Scientist: How does a minibinder grip a surface that mixes water-shy aromatic rings and valines with acidic side chains? That is the problem on the fetuin-A-type cystatin domain of antihemorrhagic factor jMSF.

The target is: VRGDLECDDREAKEWADQAVRYINEHKLHEYKQALNVIKNIVVVPWNGDLVAVFLKLNLLETECHVLDPTPVEKCTIRPQQNHAVEMDCDAKIMFDVETFKQDVFVKCH

The 66-residue starting binder is: SDELERRLRRYVKLYKEARKSLSEKEQASLKIFRARLAFNKTLRKELAGKSDEEIIAIFKEKAKQQ

In silico complex, binder last:
Amino acid sequence: VRGDLECDDREAKEWADQAVRYINEHKLHEYKQALNVIKNIVVVPWNGDLVAVFLKLNLLETECHVLDPTPVEKCTIRPQQNHAVEMDCDAKIMFDVETFKQDVFVKCH
Amino acid sequence: SDELERRLRRYVKLYKEARKSLSEKEQASLKIFRARLAFNKTLRKELAGKSDEEIIAIFKEKAKQQ
């Protein structure tokens, strides 16, 4: 079963938050990124005990440096005066339903 | 915590038991429902109060709903 999870669903946000946490914890960018829009989410069964979650996310750069311990939720979104602070990312979460461990793969553009 | 870990181990056991009688399509649906349990604390607590047989029946019912 696939495609029945809405982008504005609470469950969709929880999956998206996992991907954003990965991005910030692994310091993929200089400043912490905040979730703006879930552009697409698909949850599909995979081989073995795996479920794959595919996400297309729009993120906004915050004013918090990635090394700042401040939670991203408390960080001010960087003003969009003369340039875009938006970033689109494709993410894949490979979730093991037996162990609840996950691997996250992200590519931002 | 130890309590959360114990509940997760119990649900793994019951998930494996429930899937034995399910079709491949139903097993795929059950996997998605099981993934949902990872983020739904209220549902996990609700299931903790039920017998193993009741939980297995719930898993099978969810698997057949699509």
């Amino acid at each position: 079963v696939r495609g029945d999870l809405e982008c504005d669903d609470r469950e969709a946000k929880e999956w998206a938050d996992q991907a954003v946490r990965y991005i910030n914890e692994h310091k993929l960018h200089e400043y912490k990124q905040a979730l703006n829009v879930i552009k697409n989410i698909v949850v599909v069964p995979w081989n073995g005990d795996l479920v794959a979650v595919f996400l297309k996310l729009n993120l906004l750069e915050t004013e918090c440096h990635v090394l700042d311990p401040t939670p991203v939720e408390k960080c001010t979104i960087r003003p969009q005066q003369n340039h875009a602070v938006e970033m689109d990312c494709d993410a894949k979460i490979m979730f093991d339903v037996e162990t609840f461990k996950q691997d996250v793969f992200v590519k931002c553009h | 915590s130890d309590e959360l870990e114990r509940r997760l181990r119990r649900y793994v056991k019951l998930y494996k038991e429930a899937r034995k009688s399910l079709s491949e399509k139903e097993q795929a649906s059950l996997k998605i429902f099981r993934a949902r349990l990872a983020f739904n604390k209220t549902l996990r607590k609700e299931l903790a109060g039920k017998s193993d047989e009741e939980i297995i029946a719930i898993f099978k019912e969810k698997a057949k709903q699509q």

Colleague: Every structure and verdict on binding here is computed, not measured. The starting binder has no convincing predicted placement.

Scientist: What about changing binder Leu8 to Ile in helix 1 and Phe39 to Met in helix 2?

Colleague: That is a predicted gain, making this variant the current lead. The binder now docks, with Ile8 against target Phe100 and Met39 against target Glu14, Trp15 and Gln18. Either edit could be responsible.

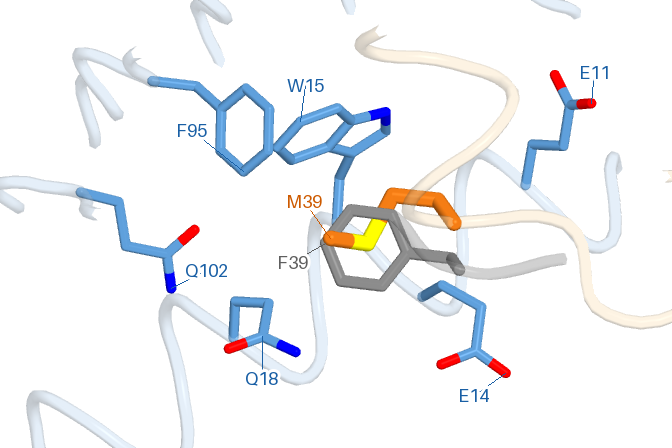
Phe39 to Met near target Glu14, Trp15 and Gln18, with the old side chain gray, the new orange and target residues blue. Dashes in these pictures mark polar contacts in a single prediction; the discussion ignores those that don't recur across predictions.

Scientist: And Arg34 to Val with Met39 to Lys, in helix 2?

Colleague: Predicted binding is greatly improved, so both carry forward. Val34 loses arginine's hydrogen bond to the target Val97 backbone but still touches Val97 and Phe100, plausible partners for a compact hydrophobe. Lys39 keeps target Glu14 and Trp15 and hydrogen-bonds to Gln18 and Gln102. Binder Tyr11 and Val12 also reach target Phe100.

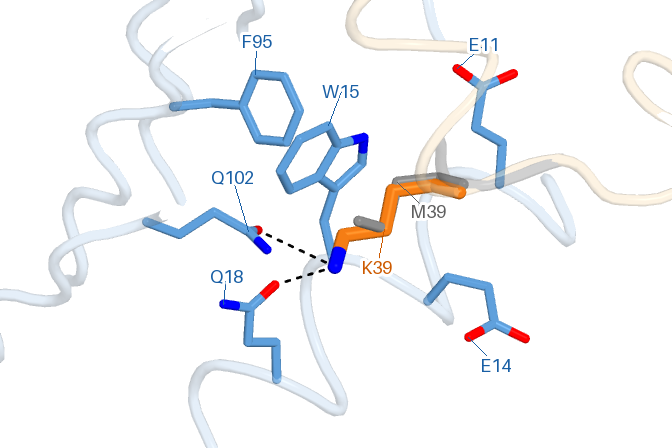
Met39 to Lys near target Trp15, Gln18 and Gln102.

Scientist: Tyr15 to Arg in helix 1, plus Ile32 to Val in helix 2?

Colleague: Predicted binding is essentially unchanged, and the current lead stays. Arg15 replaces a hydrogen bond to target Asp49 with salt bridges to Asp49 and Glu98, while Val32 retains target Pro45. Packing lost elsewhere on target Val97 and Phe100 may offset the bridges.

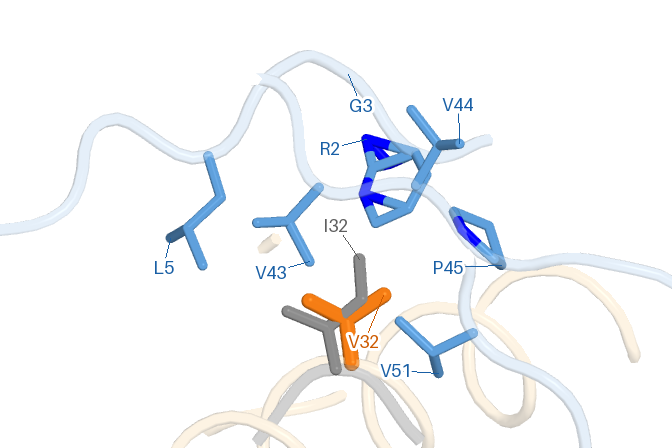
Ile32 to Val near target Arg2, Gly3 and Pro45.

Scientist: How do Lys31 to Val and Lys39 to Tyr fare, in helix 2?

Colleague: They score far below the current lead. Lys31 hydrogen-bonds to the target backbone at Trp46, Gly48 and Leu50, which valine's side chain cannot do. Tyr39 keeps the packing but loses the bonds to target Gln18 and Gln102. Both polar losses may matter.

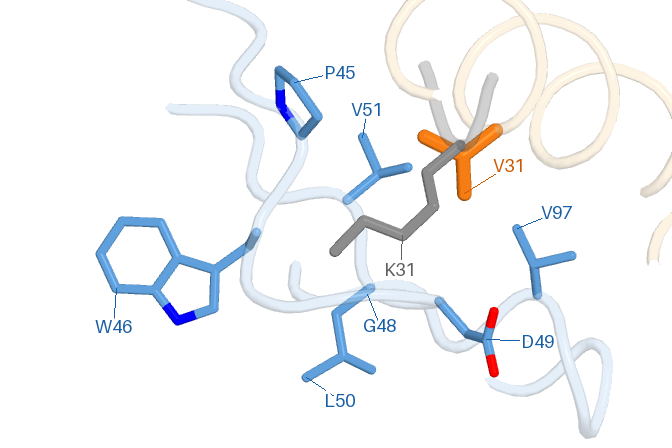
Lys31 to Val near target Trp46, Gly48 and Leu50.

Scientist: Ala28 to Val and Ile32 to Trp, along that helix?

Colleague: A large predicted loss. Both original residues touch target Pro45, whereas the variant has no reliable placement, leaving no new contacts to interpret.

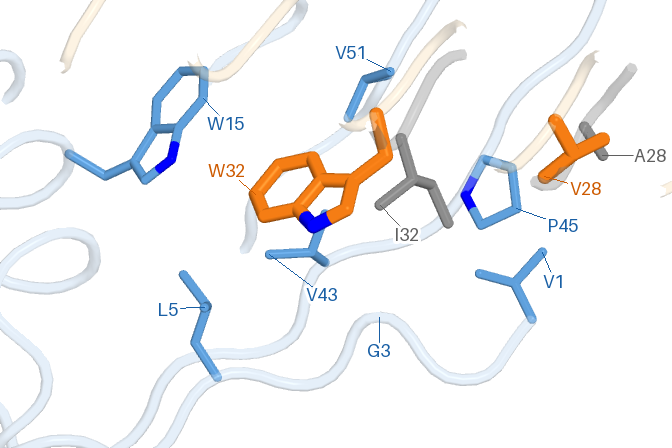
Ala28 to Val and Ile32 to Trp near target Pro45 and Val51.

Scientist: What if Ala28 to Trp accompanies Ile32 to Trp?

Colleague: This variant underperforms badly in silico. Both rings reach the target's N-terminal stretch, Val43 and Val51, but contacts elsewhere with target Trp15, Val97 and Phe100 disappear. The bulk may shift the binder off that patch.

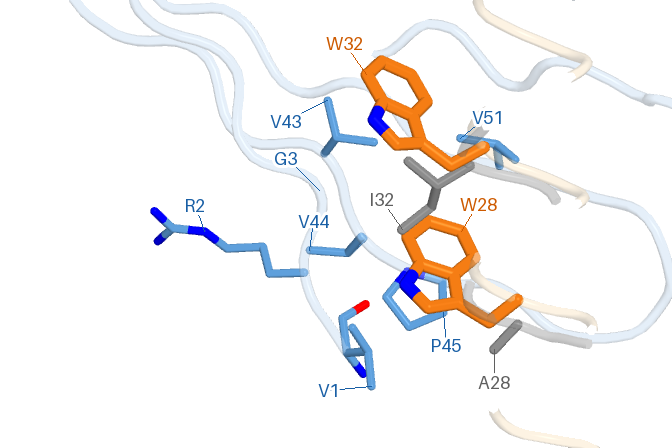
Ala28 to Trp and Ile32 to Trp near target Val1, Val43 and Val51.

Scientist: Tyr15 to Arg with Lys39 to Ala?

Colleague: Predicted binding is reduced. Arg15 again pairs with target Asp49 and Glu98, though binder Arg19 loses its salt bridge. Ala39 touches target Trp15 but cannot bond to Gln18 or Gln102. Since Arg15 appears in a tolerated variant, suspicion falls on alanine.

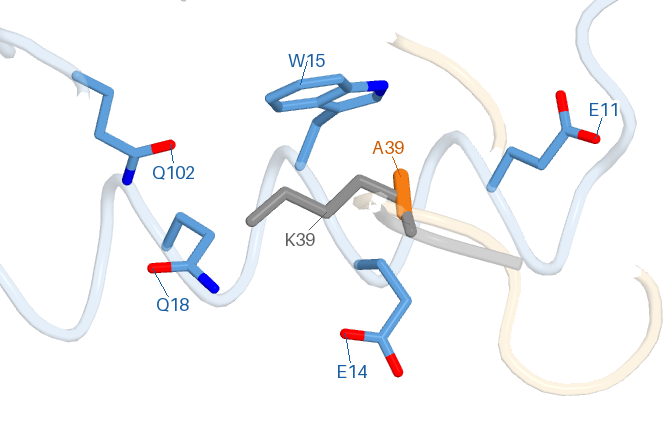
Lys39 to Ala near target Trp15, Gln18 and Gln102.

Scientist: And Tyr15 to Lys, with Arg36 to Tyr in helix 2?

Colleague: That is predicted to be very damaging, with no dependable docking. In the current lead, Tyr15 hydrogen-bonds to target Asp49 and Arg36 forms a salt bridge with target Glu11. Neutral tyrosine cannot replace that bridge, which may contribute.

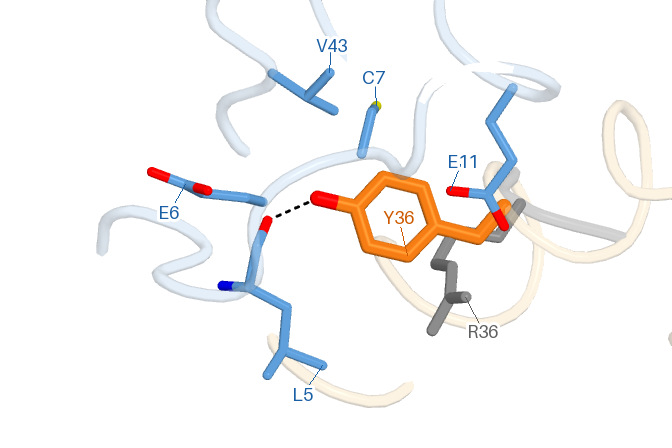
Arg36 to Tyr near target Glu6 and Glu11.

Scientist: Lys39 to Arg, plus Asn40 to Tyr in the following loop?

Colleague: The pair scores below the current lead. Arg39 keeps target Trp15 and Gln102, and Tyr40 trades a hydrogen bond to target Glu11 for bonds to Arg2, Asp8 and Arg10. Packing lost elsewhere on target Val97 and Phe100 may outweigh these additions.

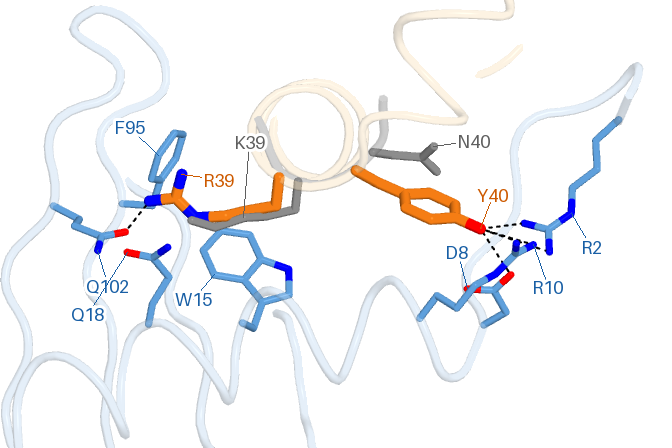
Lys39 to Arg and Asn40 to Tyr near target Asp8, Arg10 and Trp15.

Scientist: What about Ala28 to Asp and Lys39 to Met?

Colleague: A slight predicted gain, and this becomes the current lead. Asp28 touches target Pro45 as alanine does. Met39 keeps target Glu14 and Trp15 without lysine's hydrogen bonds, so those appear dispensable. Binder Ile32 adds target Val44 and Val51, which may help.

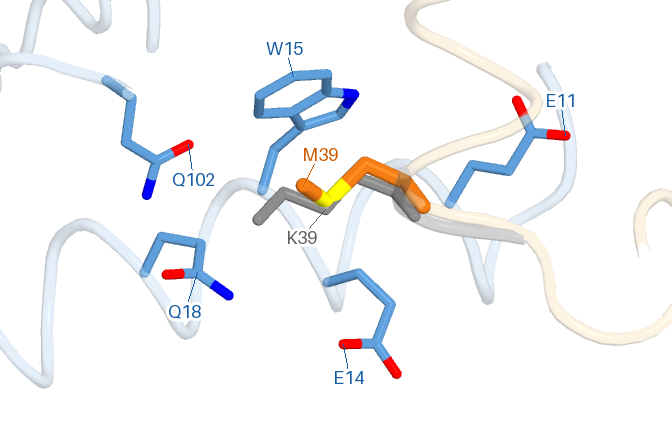
Lys39 to Met near target Glu14 and Trp15.

Scientist: Tyr15 to Met together with Ile32 to Val?

Colleague: They are predicted to be tolerated, without displacing the current lead. Met15 keeps target Val97 but loses the Asp49 hydrogen bond. The shorter Val32 holds target Pro45 and Val51 while releasing Val43 and Val44. New contacts from binder Lys31 and Arg36 may compensate.

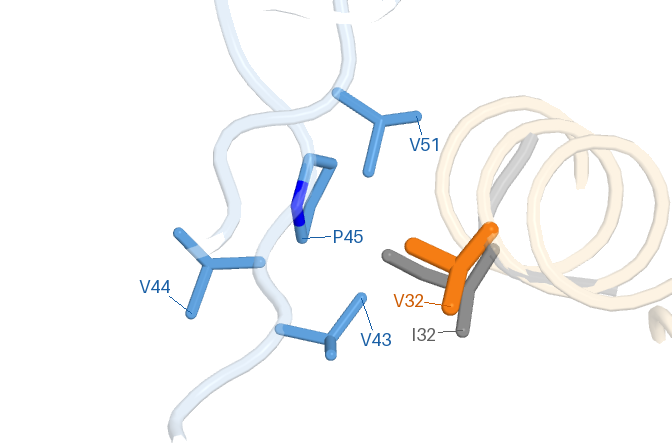
Ile32 to Val near target Val43, Val44, Pro45 and Val51.

Scientist: And Arg19 to Trp in helix 1, with Ile32 to Val?

Colleague: This one underperforms in silico. Arg19's salt bridge to target Asp49 disappears, Trp19 finds no lasting partner, and Val32 retains only target Pro45. Val32 occurs in tolerated variants, so the lost bridge is the likelier cause.

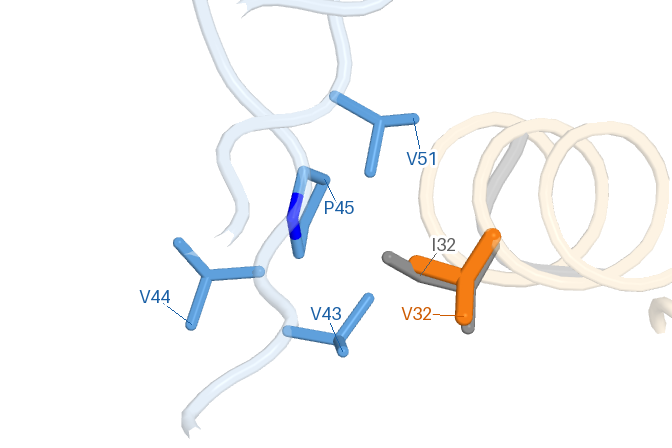
Ile32 to Val beside target Pro45 and Val51.

Scientist: How about Val34 to Ile and Met39 to Tyr?

Colleague: Predicted binding is sharply reduced. Ile34 keeps the same partners, and Tyr39 adds target Gln18, Phe95 and a hydrogen bond to Gln102, so local contacts don't explain it. Binder Ile32 leaves target Val43, Val44 and Val51, hinting that extra bulk displaces the helix.

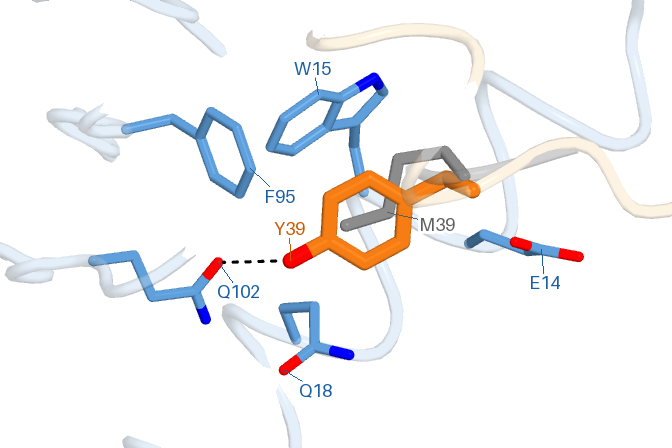
Met39 to Tyr near target Trp15, Phe95 and Gln102.

Scientist: Val12 to Asn and Arg19 to Tyr, both in helix 1?

Colleague: They bring a large predicted loss. Polar Asn12 keeps target Glu98 but loses valine's contact with Phe100, while Tyr19 only grazes target Asp49. Losing hydrophobic packing and a salt bridge together probably accounts for it.

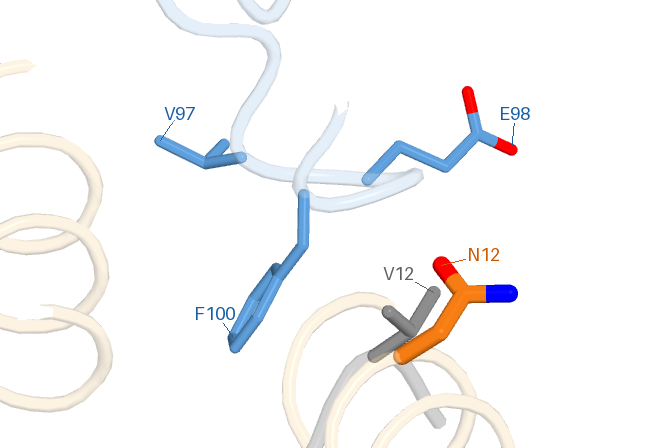
Val12 to Asn near target Glu98 and Phe100.

Scientist: Asn40 to Arg, with Leu43 to His in helix 3?

Colleague: The variant scores far below the current lead. Arg40 gains a salt bridge to target Asp9 but loses the Glu11 hydrogen bond. Position 43 hardly meets the target either way, so histidine might instead disturb the binder's own packing.

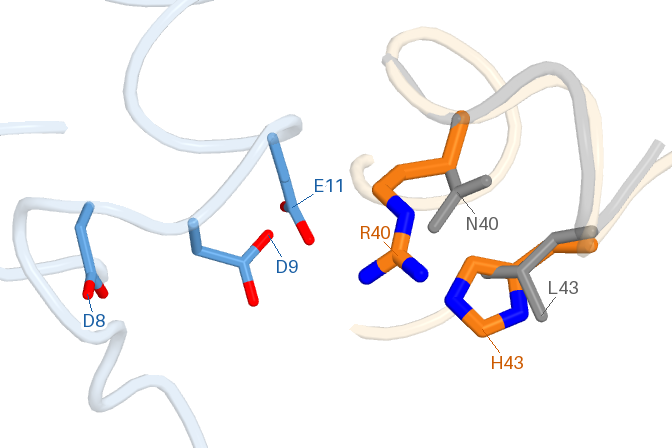
Asn40 to Arg and Leu43 to His near target Asp9 and Glu11.

Scientist: And Asp28 to Ser with Ala35 to Val, in helix 2?

Colleague: These are predicted to be highly damaging. Ser28 still touches target Pro45, and Val35 keeps alanine's target partners, Trp15, Val51 and Phe95. Valine may crowd that spot, since binder Ile32 loses target Val43 and Val44, but neither edit is isolated.

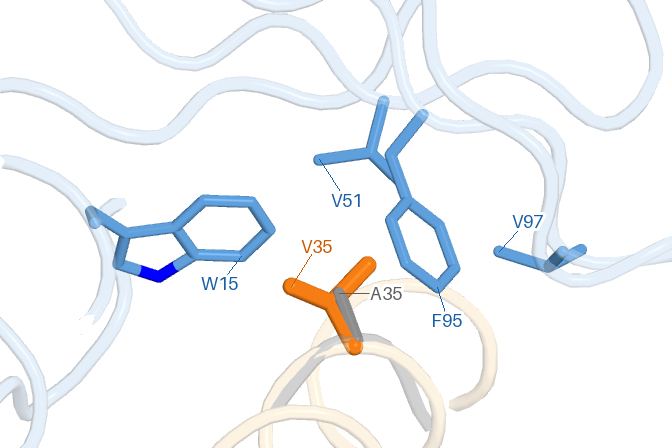
Ala35 to Val near target Trp15, Val51 and Phe95.

Scientist: Which design is best overall?

Colleague: The one carrying Leu8 to Ile, Ala28 to Asp, Arg34 to Val and Phe39 to Met. It far outperforms the start in silico, with a confidently predicted interface.

Its sequence is: SDELERRIRRYVKLYKEARKSLSEKEQDSLKIFVARLAMNKTLRKELAGKSDEEIIAIFKEKAKQQ

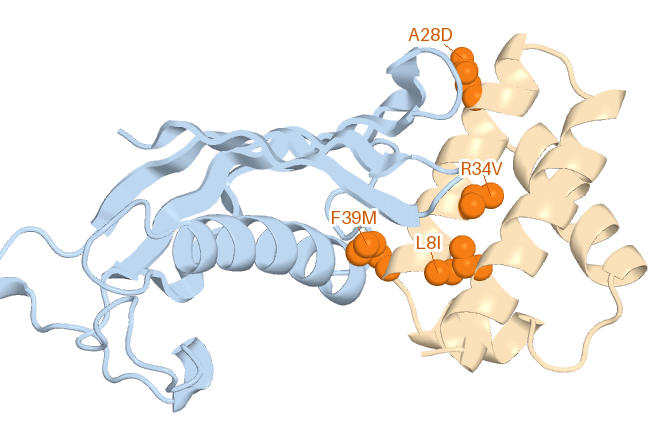
The final complex, with the target pale blue, the binder pale orange and side chains differing from the start as orange spheres.

Scientist: So what does this target want from a binder?

Colleague: The edits come in pairs, so individual preferences are inferred. The predictions favor hydrophobic cover for target Phe100 from binder Ile8, Tyr11, Val12, Val34 and Ala38. They favor a medium aliphatic residue at binder position 32 beside target Pro45, with small Ala35 and a flexible Met39 or Lys39 against target Trp15.

Around that core, they favor binder Lys31 bonding to the target backbone, Arg19 pairing with target Asp49, and binder Arg36 and Asn40 engaging target Glu11. Binder position 15 seems more forgiving. They disfavor removing those polar anchors, making position 12 polar, enlarging Ala35, or placing aromatic rings at 32 or 39, even where the rings add contacts.